Student: The target is the NADPH-dependent FMN reductase from Alkalibaculum bacchi.

Target sequence: MKIGIIVHSKSGNTYSVIEGIQEKLVQRGHDVKIERIQTEGEENLNEVDPTKIHLGTIPDVSQYDGVILAAPVRAFSISPILGAYLTHISSLENKKVACLVTQFLPFPQMGGKRAINQIKQACKSKGAIIAGTAIVNWTHPKREAKIVSAIEIISKLFG

Starting minibinder: NLDEILSKMSEKELIELMAKGMKKLMEIGIKKDEKEEEEEDEEEDRLVEFITKILNKSHYTLRGILAQ

Predicted complex (target, then binder):
């Protein structure tokens, strides 16, 4: 399967998890590319309106059969950068989509579940088939086990 | 009306409410971890909605703290 991992990551936490997912998917025989979402110029951490965010790179997902969307949680919500990216996607019809968020706070009830639901709703409105989701809580005492679990969950969703 | 009440509060009062809400969510998370439960909880849902309303009424400083 041709799979695109579309990621926003500033601190590198989200990116490190996605590299683990890519490795597992390649081992399973998939053709996997990681594509970063980047802002035009310096990121404004206070901007929450996706319509005011200017992207410097906008990965094209038309070539992929499967898409993995990955970003950190921002203030209990979908990352505004990922939100802006999704406004550029006209259709995810017949694409298998997985969603991953990383979250500093230790439990998924502290914003991660809400952010995941927002991403799922945006993708479903564009015709996506949601294959699964994962949340990685970076300050959880068992973080490494949670990372391994997220990689296993997501890597199995595409066959 | 919760929206009206929050709109009249100072930044300090909003920070204090946020801290209390976050503490309760932390306690719920700890309990669920210990029992390995994943059931939906109406209290959890109300707390999340409460916190998001505070974030929508807050100044950039509160949003910046949670963006970490």
């Amino acid at each position: 399967m041709k799979i695109g991992i579309i990621v926003h990551s500033k601190s590198g936490n989200t990116y490190s998890v996605i590299e683990g997912i890519q490795e597992k998917l390649v081992q399973r025989g998939h053709d996997v590319k990681i594509e970063r979402i980047q802002t035009e110029g310096e990121e404004n951490l206070n901007e929450v309106d996706p319509t005011k965010i200017h992207l410097g790179t906008i990965p094209d997902v038309s070539q992929y059969d499967g898409v993995i969307l990955a970003a950190p949680v921002r203030a209990f919500s979908i990352s505004p950068i990922l939100g802006a990216y999704l406004t550029h996607i006209s259709s995810l019809e017949n694409k298998k989509v997985a969603c991953l968020v990383t979250q500093f706070l230790p439990f998924p009830q502290m914003g991660g579940k809400r952010a995941i639901n927002q991403i799922k709703q945006a993708c479903k409105s564009k015709g996506a088939i949601i294959a699964g989701t994962a949340i990685v809580n970076w300050t959880h005492p068992k973080r490494e086990a949670k990372i391994v679990s997220a990689i296993e969950i997501i890597s199995k969703l595409f066959g | 009306n919760l929206d009206e009440i929050l709109s009249k509060m100072s930044e300090k009062e909003l920070i204090e409410l946020m801290a209390k809400g976050m503490k309760k969510l932390m306690e719920i998370g700890i309990k669920k971890d210990e029992k390995e439960e994943e059931e939906e909880d109406e209290e959890e849902d109300r707390l999340v909605e409460f916190i998001t309303k505070i974030l929508n009424k807050s100044h950039y400083t509160l949003r910046g703290i949670l963006a970490q």

Tutor: All structures and binding effects here are computed, not measured.

Student: What verdict would you give K32E, E44D and L66V together?

Tutor: Very unfavourable; predicted binding drops sharply, with no reliable pose. The binder's Lys32 sits near the target's like-charged Lys113, Glu44 forms a salt bridge with that lysine, and Leu66 rests on the target's Ala75. Shortening the last two may cost more than removing the repulsion gains. The starting design remains the template.

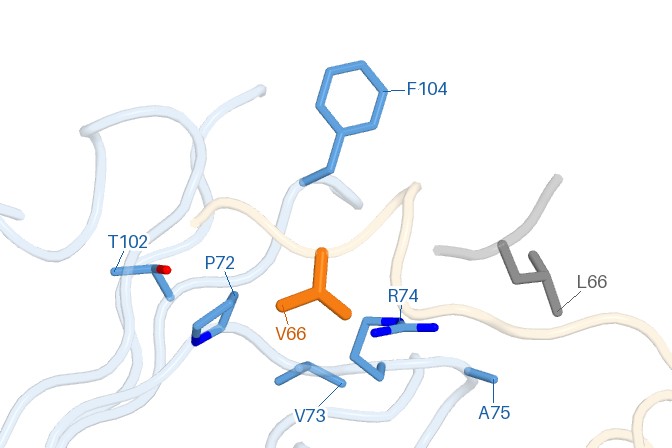
L66V overlaid on the template pose near target Arg74, Ala75 and Phe104, with the old side chain gray, the new orange and the target blue. Only one of the repeated predictions is pictured each time, with dashes for its possible hydrogen bonds; some don't hold up in repeat predictions, and the text doesn't count them.

Student: Does T52V impair binding?

Tutor: No, it improves predicted binding and becomes the template. In binder helix 3, either residue lies against the target's Arg114, but valine swaps a hydroxyl for a methyl, which probably suits arginine's hydrocarbon stem. The binder's Val48 also gains contact with Arg114, and Glu49 forms a salt bridge to it.

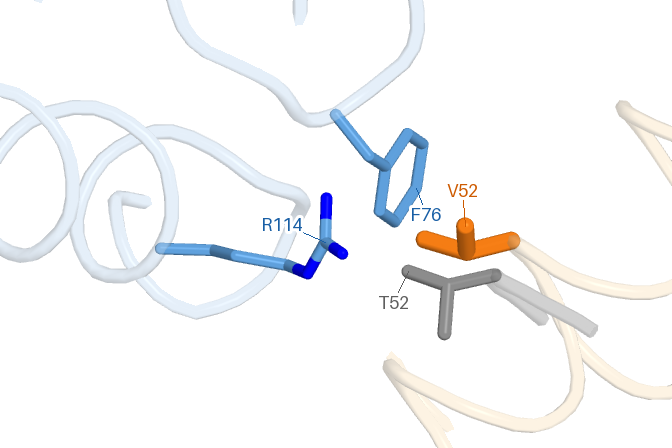
T52V beside target Phe76 and Arg114.

Student: Would swapping in L25I, M26Y and I51M be an upgrade?

Tutor: Yes, a predicted upgrade, and all three carry forward. In helix 2, Ile25 keeps the target's Met110 and trades Phe76 for Gln109. Tyr26 covers the target's Pro106, Phe107 and Met110 as methionine did, and its ring may fit this hydrophobic loop better. Met51 stays on Phe76, now joined by the binder's Met18 and Val52, while Val48 leaves Arg114. No single substitution can take the credit.

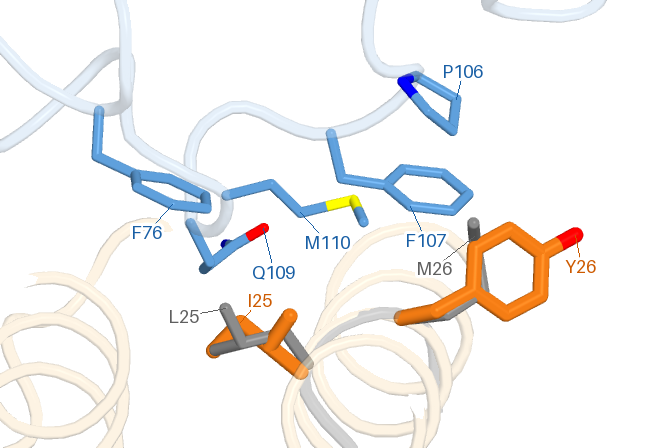
M26Y and L25I beside target Phe76, Pro106, Phe107, Gln109 and Met110.

Student: How do G21A, I30K and Q68L affect the thermodynamic favourability of binding?

Tutor: It goes up in the model, making this the template. The binder's terminal Gln68 only grazes the target, whereas Leu68 nestles against target Phe104 and Leu105, with a backbone hydrogen bond to Gln103. That new anchor is a plausible cause, though it is not isolated. Lys30 touches the target's Phe107 as isoleucine did, and position 21 has no lasting contact either way.

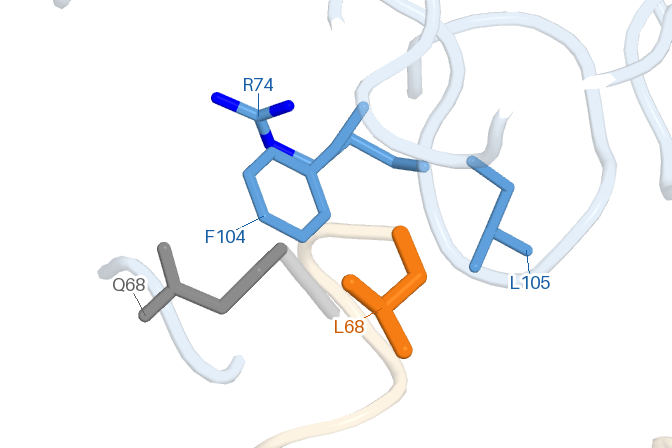
Q68L beside target Arg74, Phe104 and Leu105.

Student: Do Y26F, K30L and E44T improve recognition of the target?

Tutor: No, predicted recognition worsens, so the template stays. Phe26 and Leu30 keep their predecessors' partners, but the uncharged Thr44 loses the salt bridge to target Lys113. The binder's Asp33 also loses target Phe107 and its hydrogen bond to His140. New contacts from binder Glu34 and Glu37 apparently do not compensate.

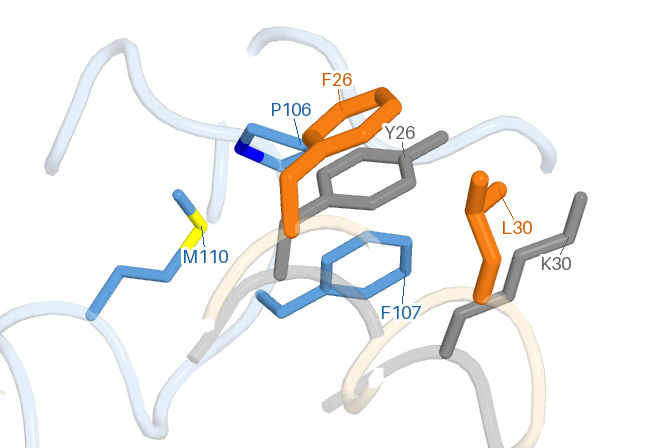
Y26F and K30L beside target Pro106, Phe107 and Met110.

Student: My colleague thinks the E40K, E44R, L66E mutant binds more poorly than the template. Is that true?

Tutor: Yes, the prediction is far poorer, with no dependable pose. Binder Glu40 and Glu44 lie near the target's Lys113, so making them positive probably invites repulsion. Glu66 also puts a charge where leucine fits against target Asn46, Val48 and Ala75.

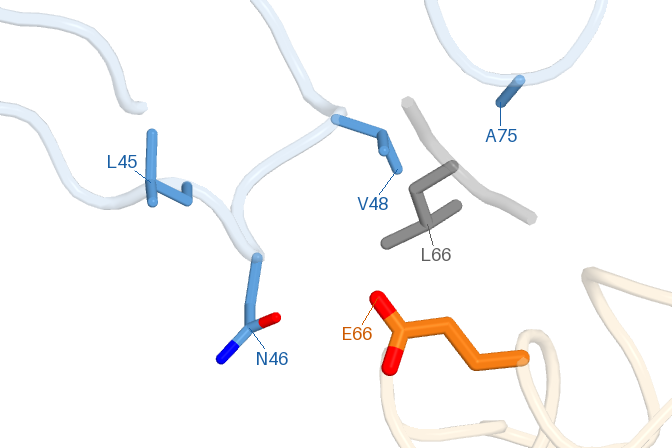
L66E overlaid on the template pose near target Leu45, Asn46, Val48 and Ala75.

Student: What is your verdict on L55V?

Tutor: Neutral; predicted binding is about flat, and Leu55 stays. In helix 3, leucine touches the target's Ala75 and Phe76, while the shorter valine reaches only Phe76. Binder Leu68 adds a backbone hydrogen bond with target Phe104. Position 55 seems to tolerate a smaller hydrophobic residue.

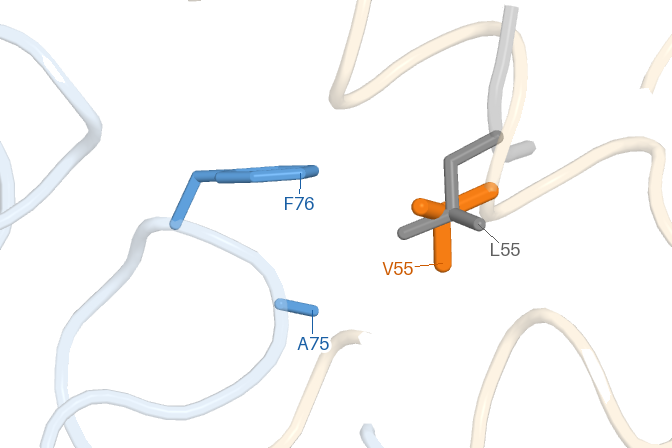
L55V beside target Ala75 and Phe76.

Student: Do I25L, E39Q and V52N impair binding?

Tutor: Yes, predicted binding is badly impaired, and the pose shifts. The polar Asn52 gives up valine's grip on target Phe76 and Arg114, a likely cost. Leu25 trades target Gln109 for Phe76, and Gln39 loses a faint contact with target Lys113. The binder's Lys30 and Asp33 both come away from target Phe107.

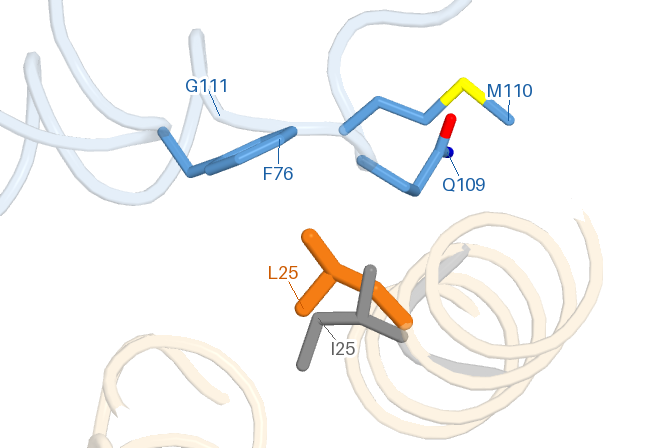
I25L near target Phe76, Gln109 and Met110, with the template overlaid on the mutant's pose.

Student: Suppose someone swapped in Y26F, E40A and L68R. Is that an upgrade?

Tutor: No, a large predicted downgrade. Arg68 keeps target Phe104 but loses Leu105 and the Gln103 hydrogen bond, suggesting a charged side chain anchors poorly there. Phe26 loses target Met110. Ala40 no longer brushes target Lys113, and binder Glu44's salt bridge to it also disappears.

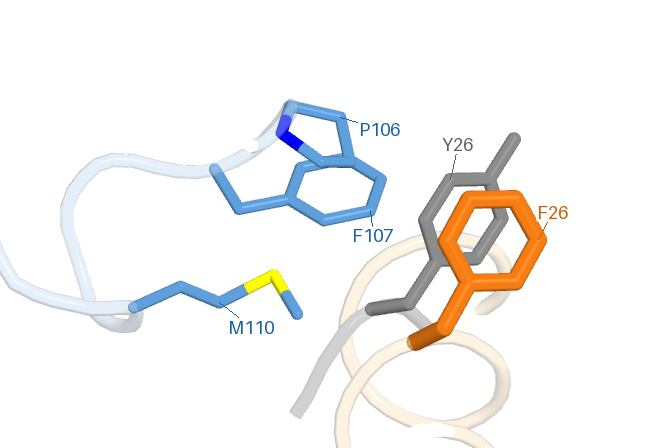
Y26F beside target Pro106, Phe107 and Met110.

Student: How do M51P, V52W and A67D affect the favourability of binding?

Tutor: It falls steeply in the model, leaving no trustworthy pose. Binder Met51 and Val52 both cover the target's Phe76. Proline may disrupt helix 3, tryptophan may crowd the site, and Asp67 adds charge at the edge of target Val73, Arg74 and Phe104.

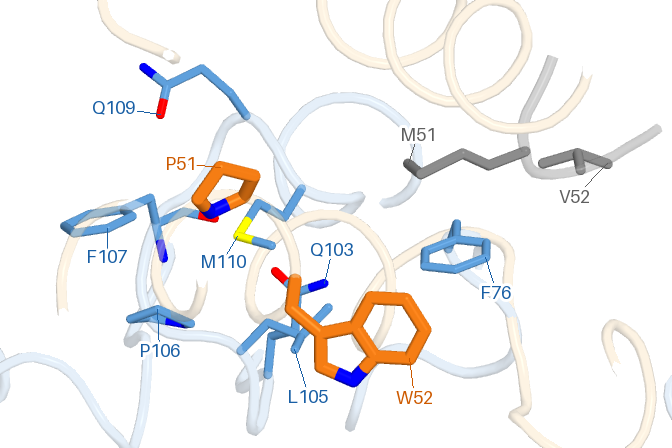
V52W and M51P overlaid on the template pose near target Phe76, Leu105 and Met110.

Student: Does D33E improve recognition?

Tutor: No, predicted recognition is much worse. In helix 2, Asp33 touches the target's Phe107 and hydrogen-bonds to His140. Glutamate keeps Phe107 but loses His140 entirely. The charge is unchanged, so the extra methylene probably misplaces the carboxylate.

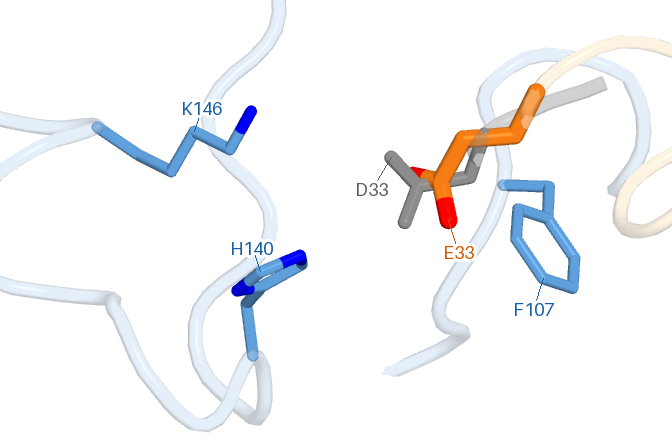
D33E beside target Phe107, His140 and Lys146.

Student: Is my colleague justified in expecting poorer binding from D33Y, E49Q and L55I?

Tutor: Yes, predicted binding is weaker. Tyr33 still touches target Phe107 and His140, but without the hydrogen bond. The neutral Gln49 loses the salt bridge to target Arg114, while Ile55 keeps leucine's partners. The lost polar links are plausible causes, along with binder Val52 leaving target Phe76.

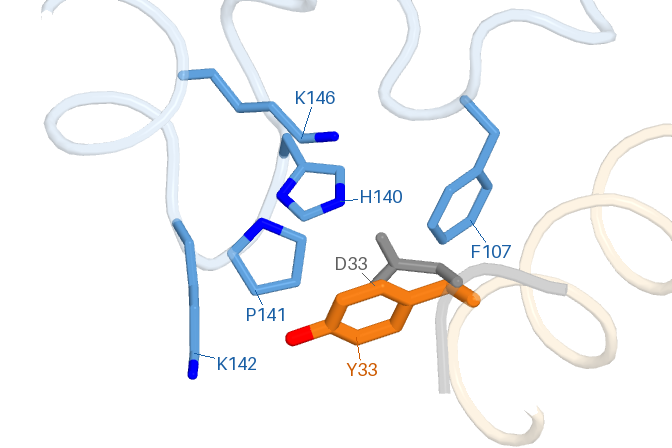
D33Y beside target Phe107, His140 and Lys142.

Student: What verdict do Y26M, V52N and L66M get?

Tutor: Strongly unfavourable; predicted binding goes down and no pose is convincing. Asn52 again puts a polar group where valine meets target Phe76 and Arg114. The flexible methionines may also fit less snugly than Tyr26 on the target's Phe107 loop and Leu66 on its Ala75.

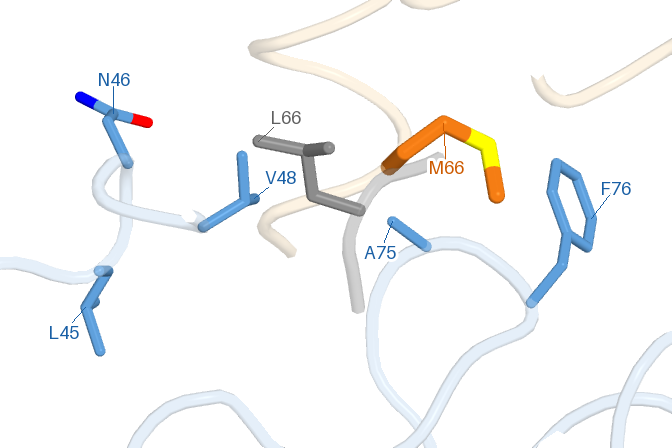
L66M overlaid on the template pose near target Asn46, Val48 and Ala75.

Student: Do D33M, I65L and L66W impair binding?

Tutor: Yes, severely, according to the prediction. Met33 loses target His140, and in helix 4, Leu65 only skims the target's Phe76, which isoleucine contacts firmly. Trp66 keeps leucine's partners and adds target Leu45 and Glu47, so a wider footprint does not rescue this mutant.

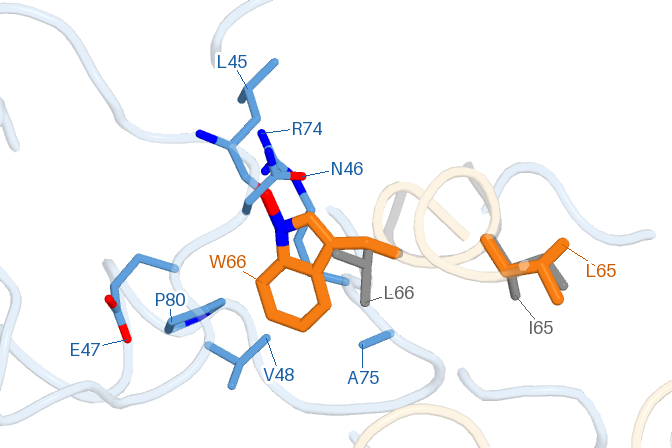
L66W and I65L near target Leu45, Asn46, Glu47, Val48 and Ala75.

Student: Would G29A, V48Q and V52R be an upgrade?

Tutor: No, a major predicted downgrade, without a credible pose. The binder's Val48 and Val52 both lean on the target's Arg114. Glutamine makes that patch polar, and arginine brings a like charge. Ala29 adds a methyl close to target Phe107 and Gln109. Any of these could contribute.

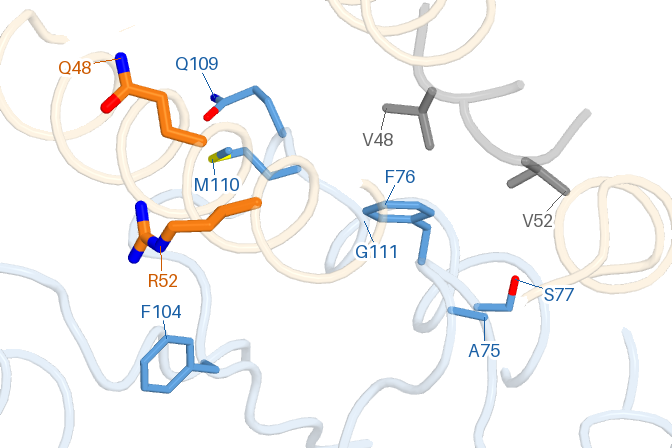
V48Q and V52R overlaid on the template pose near target Phe76, Gln109 and Met110.

Student: How does G29F alone affect the favourability of binding?

Tutor: It drops sharply in the model, and no pose is reliable. Binder Gly29 only just meets target Phe107 and Gln109. Its lack of a side chain probably lets helix 2 approach that loop closely, leaving no room for a ring.

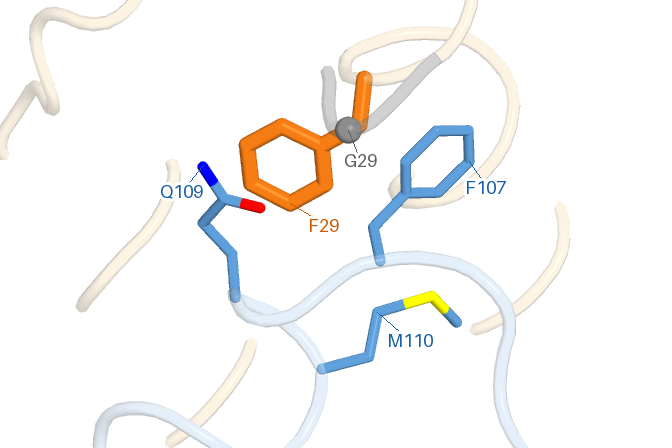
G29F beside target Phe107, Gln109 and Met110.

Student: Do E49V, L66S and L68V improve recognition?

Tutor: No, predicted recognition worsens greatly, with no secure pose. Val49 cannot form glutamate's salt bridge to target Arg114. Ser66 and Val68 shrink the leucines that rest on target Ala75 and on Phe104 and Leu105, so several anchors probably weaken together.

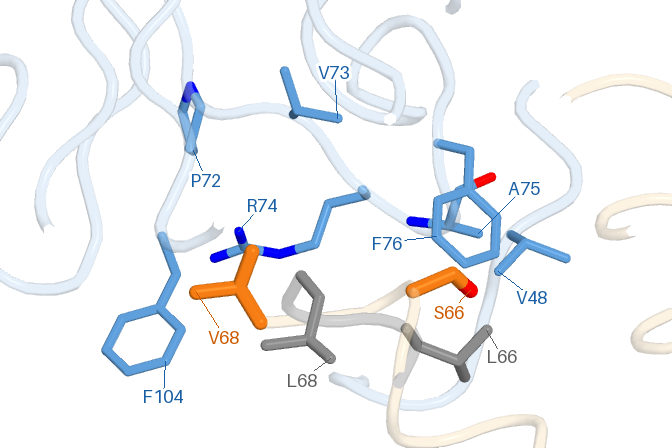
L68V and L66S overlaid on the template pose near target Val48, Ala75 and Phe104.

Student: Which design is best overall?

Tutor: The template carrying G21A, L25I, M26Y, I30K, I51M, T52V and Q68L. It has a confident modelled interface and is predicted to bind far better than the starting design.

Final sequence: NLDEILSKMSEKELIELMAKAMKKIYEIGKKKDEKEEEEEDEEEDRLVEFMVKILNKSHYTLRGILAL

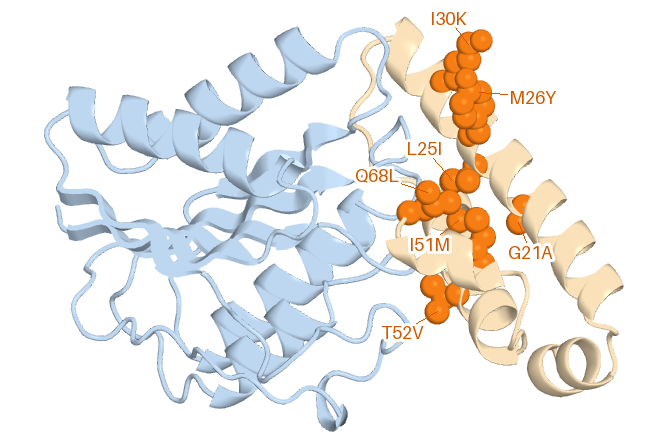
The final complex, with the target pale blue, the binder pale orange and side chains that differ from the start as orange spheres.

Student: What does this target want from a binder?

Tutor: The predictions favour hydrophobic cover for its loops. Target Phe76 takes binder Met18, Met51, Val52, Leu55 and Ile65, with valine tolerated at 55. The target's stretch from Pro106 to Met110 takes Ile25, Tyr26 and Lys30. Leucines at 66 and 68 suit target Ala75 and the Phe104 and Leu105 pair, respectively.

Around that core, the predictions favour acids: binder Asp33 for target His140, Glu44 for Lys113, and Glu49 for Arg114. They argue against lengthening Asp33, adding bulk at Gly29, removing or reversing those charges, and putting polar or oversized residues at 52. Single substitutions support valine at 52, aspartate at 33 and a small residue at 29, while most other preferences are inferred from combined changes.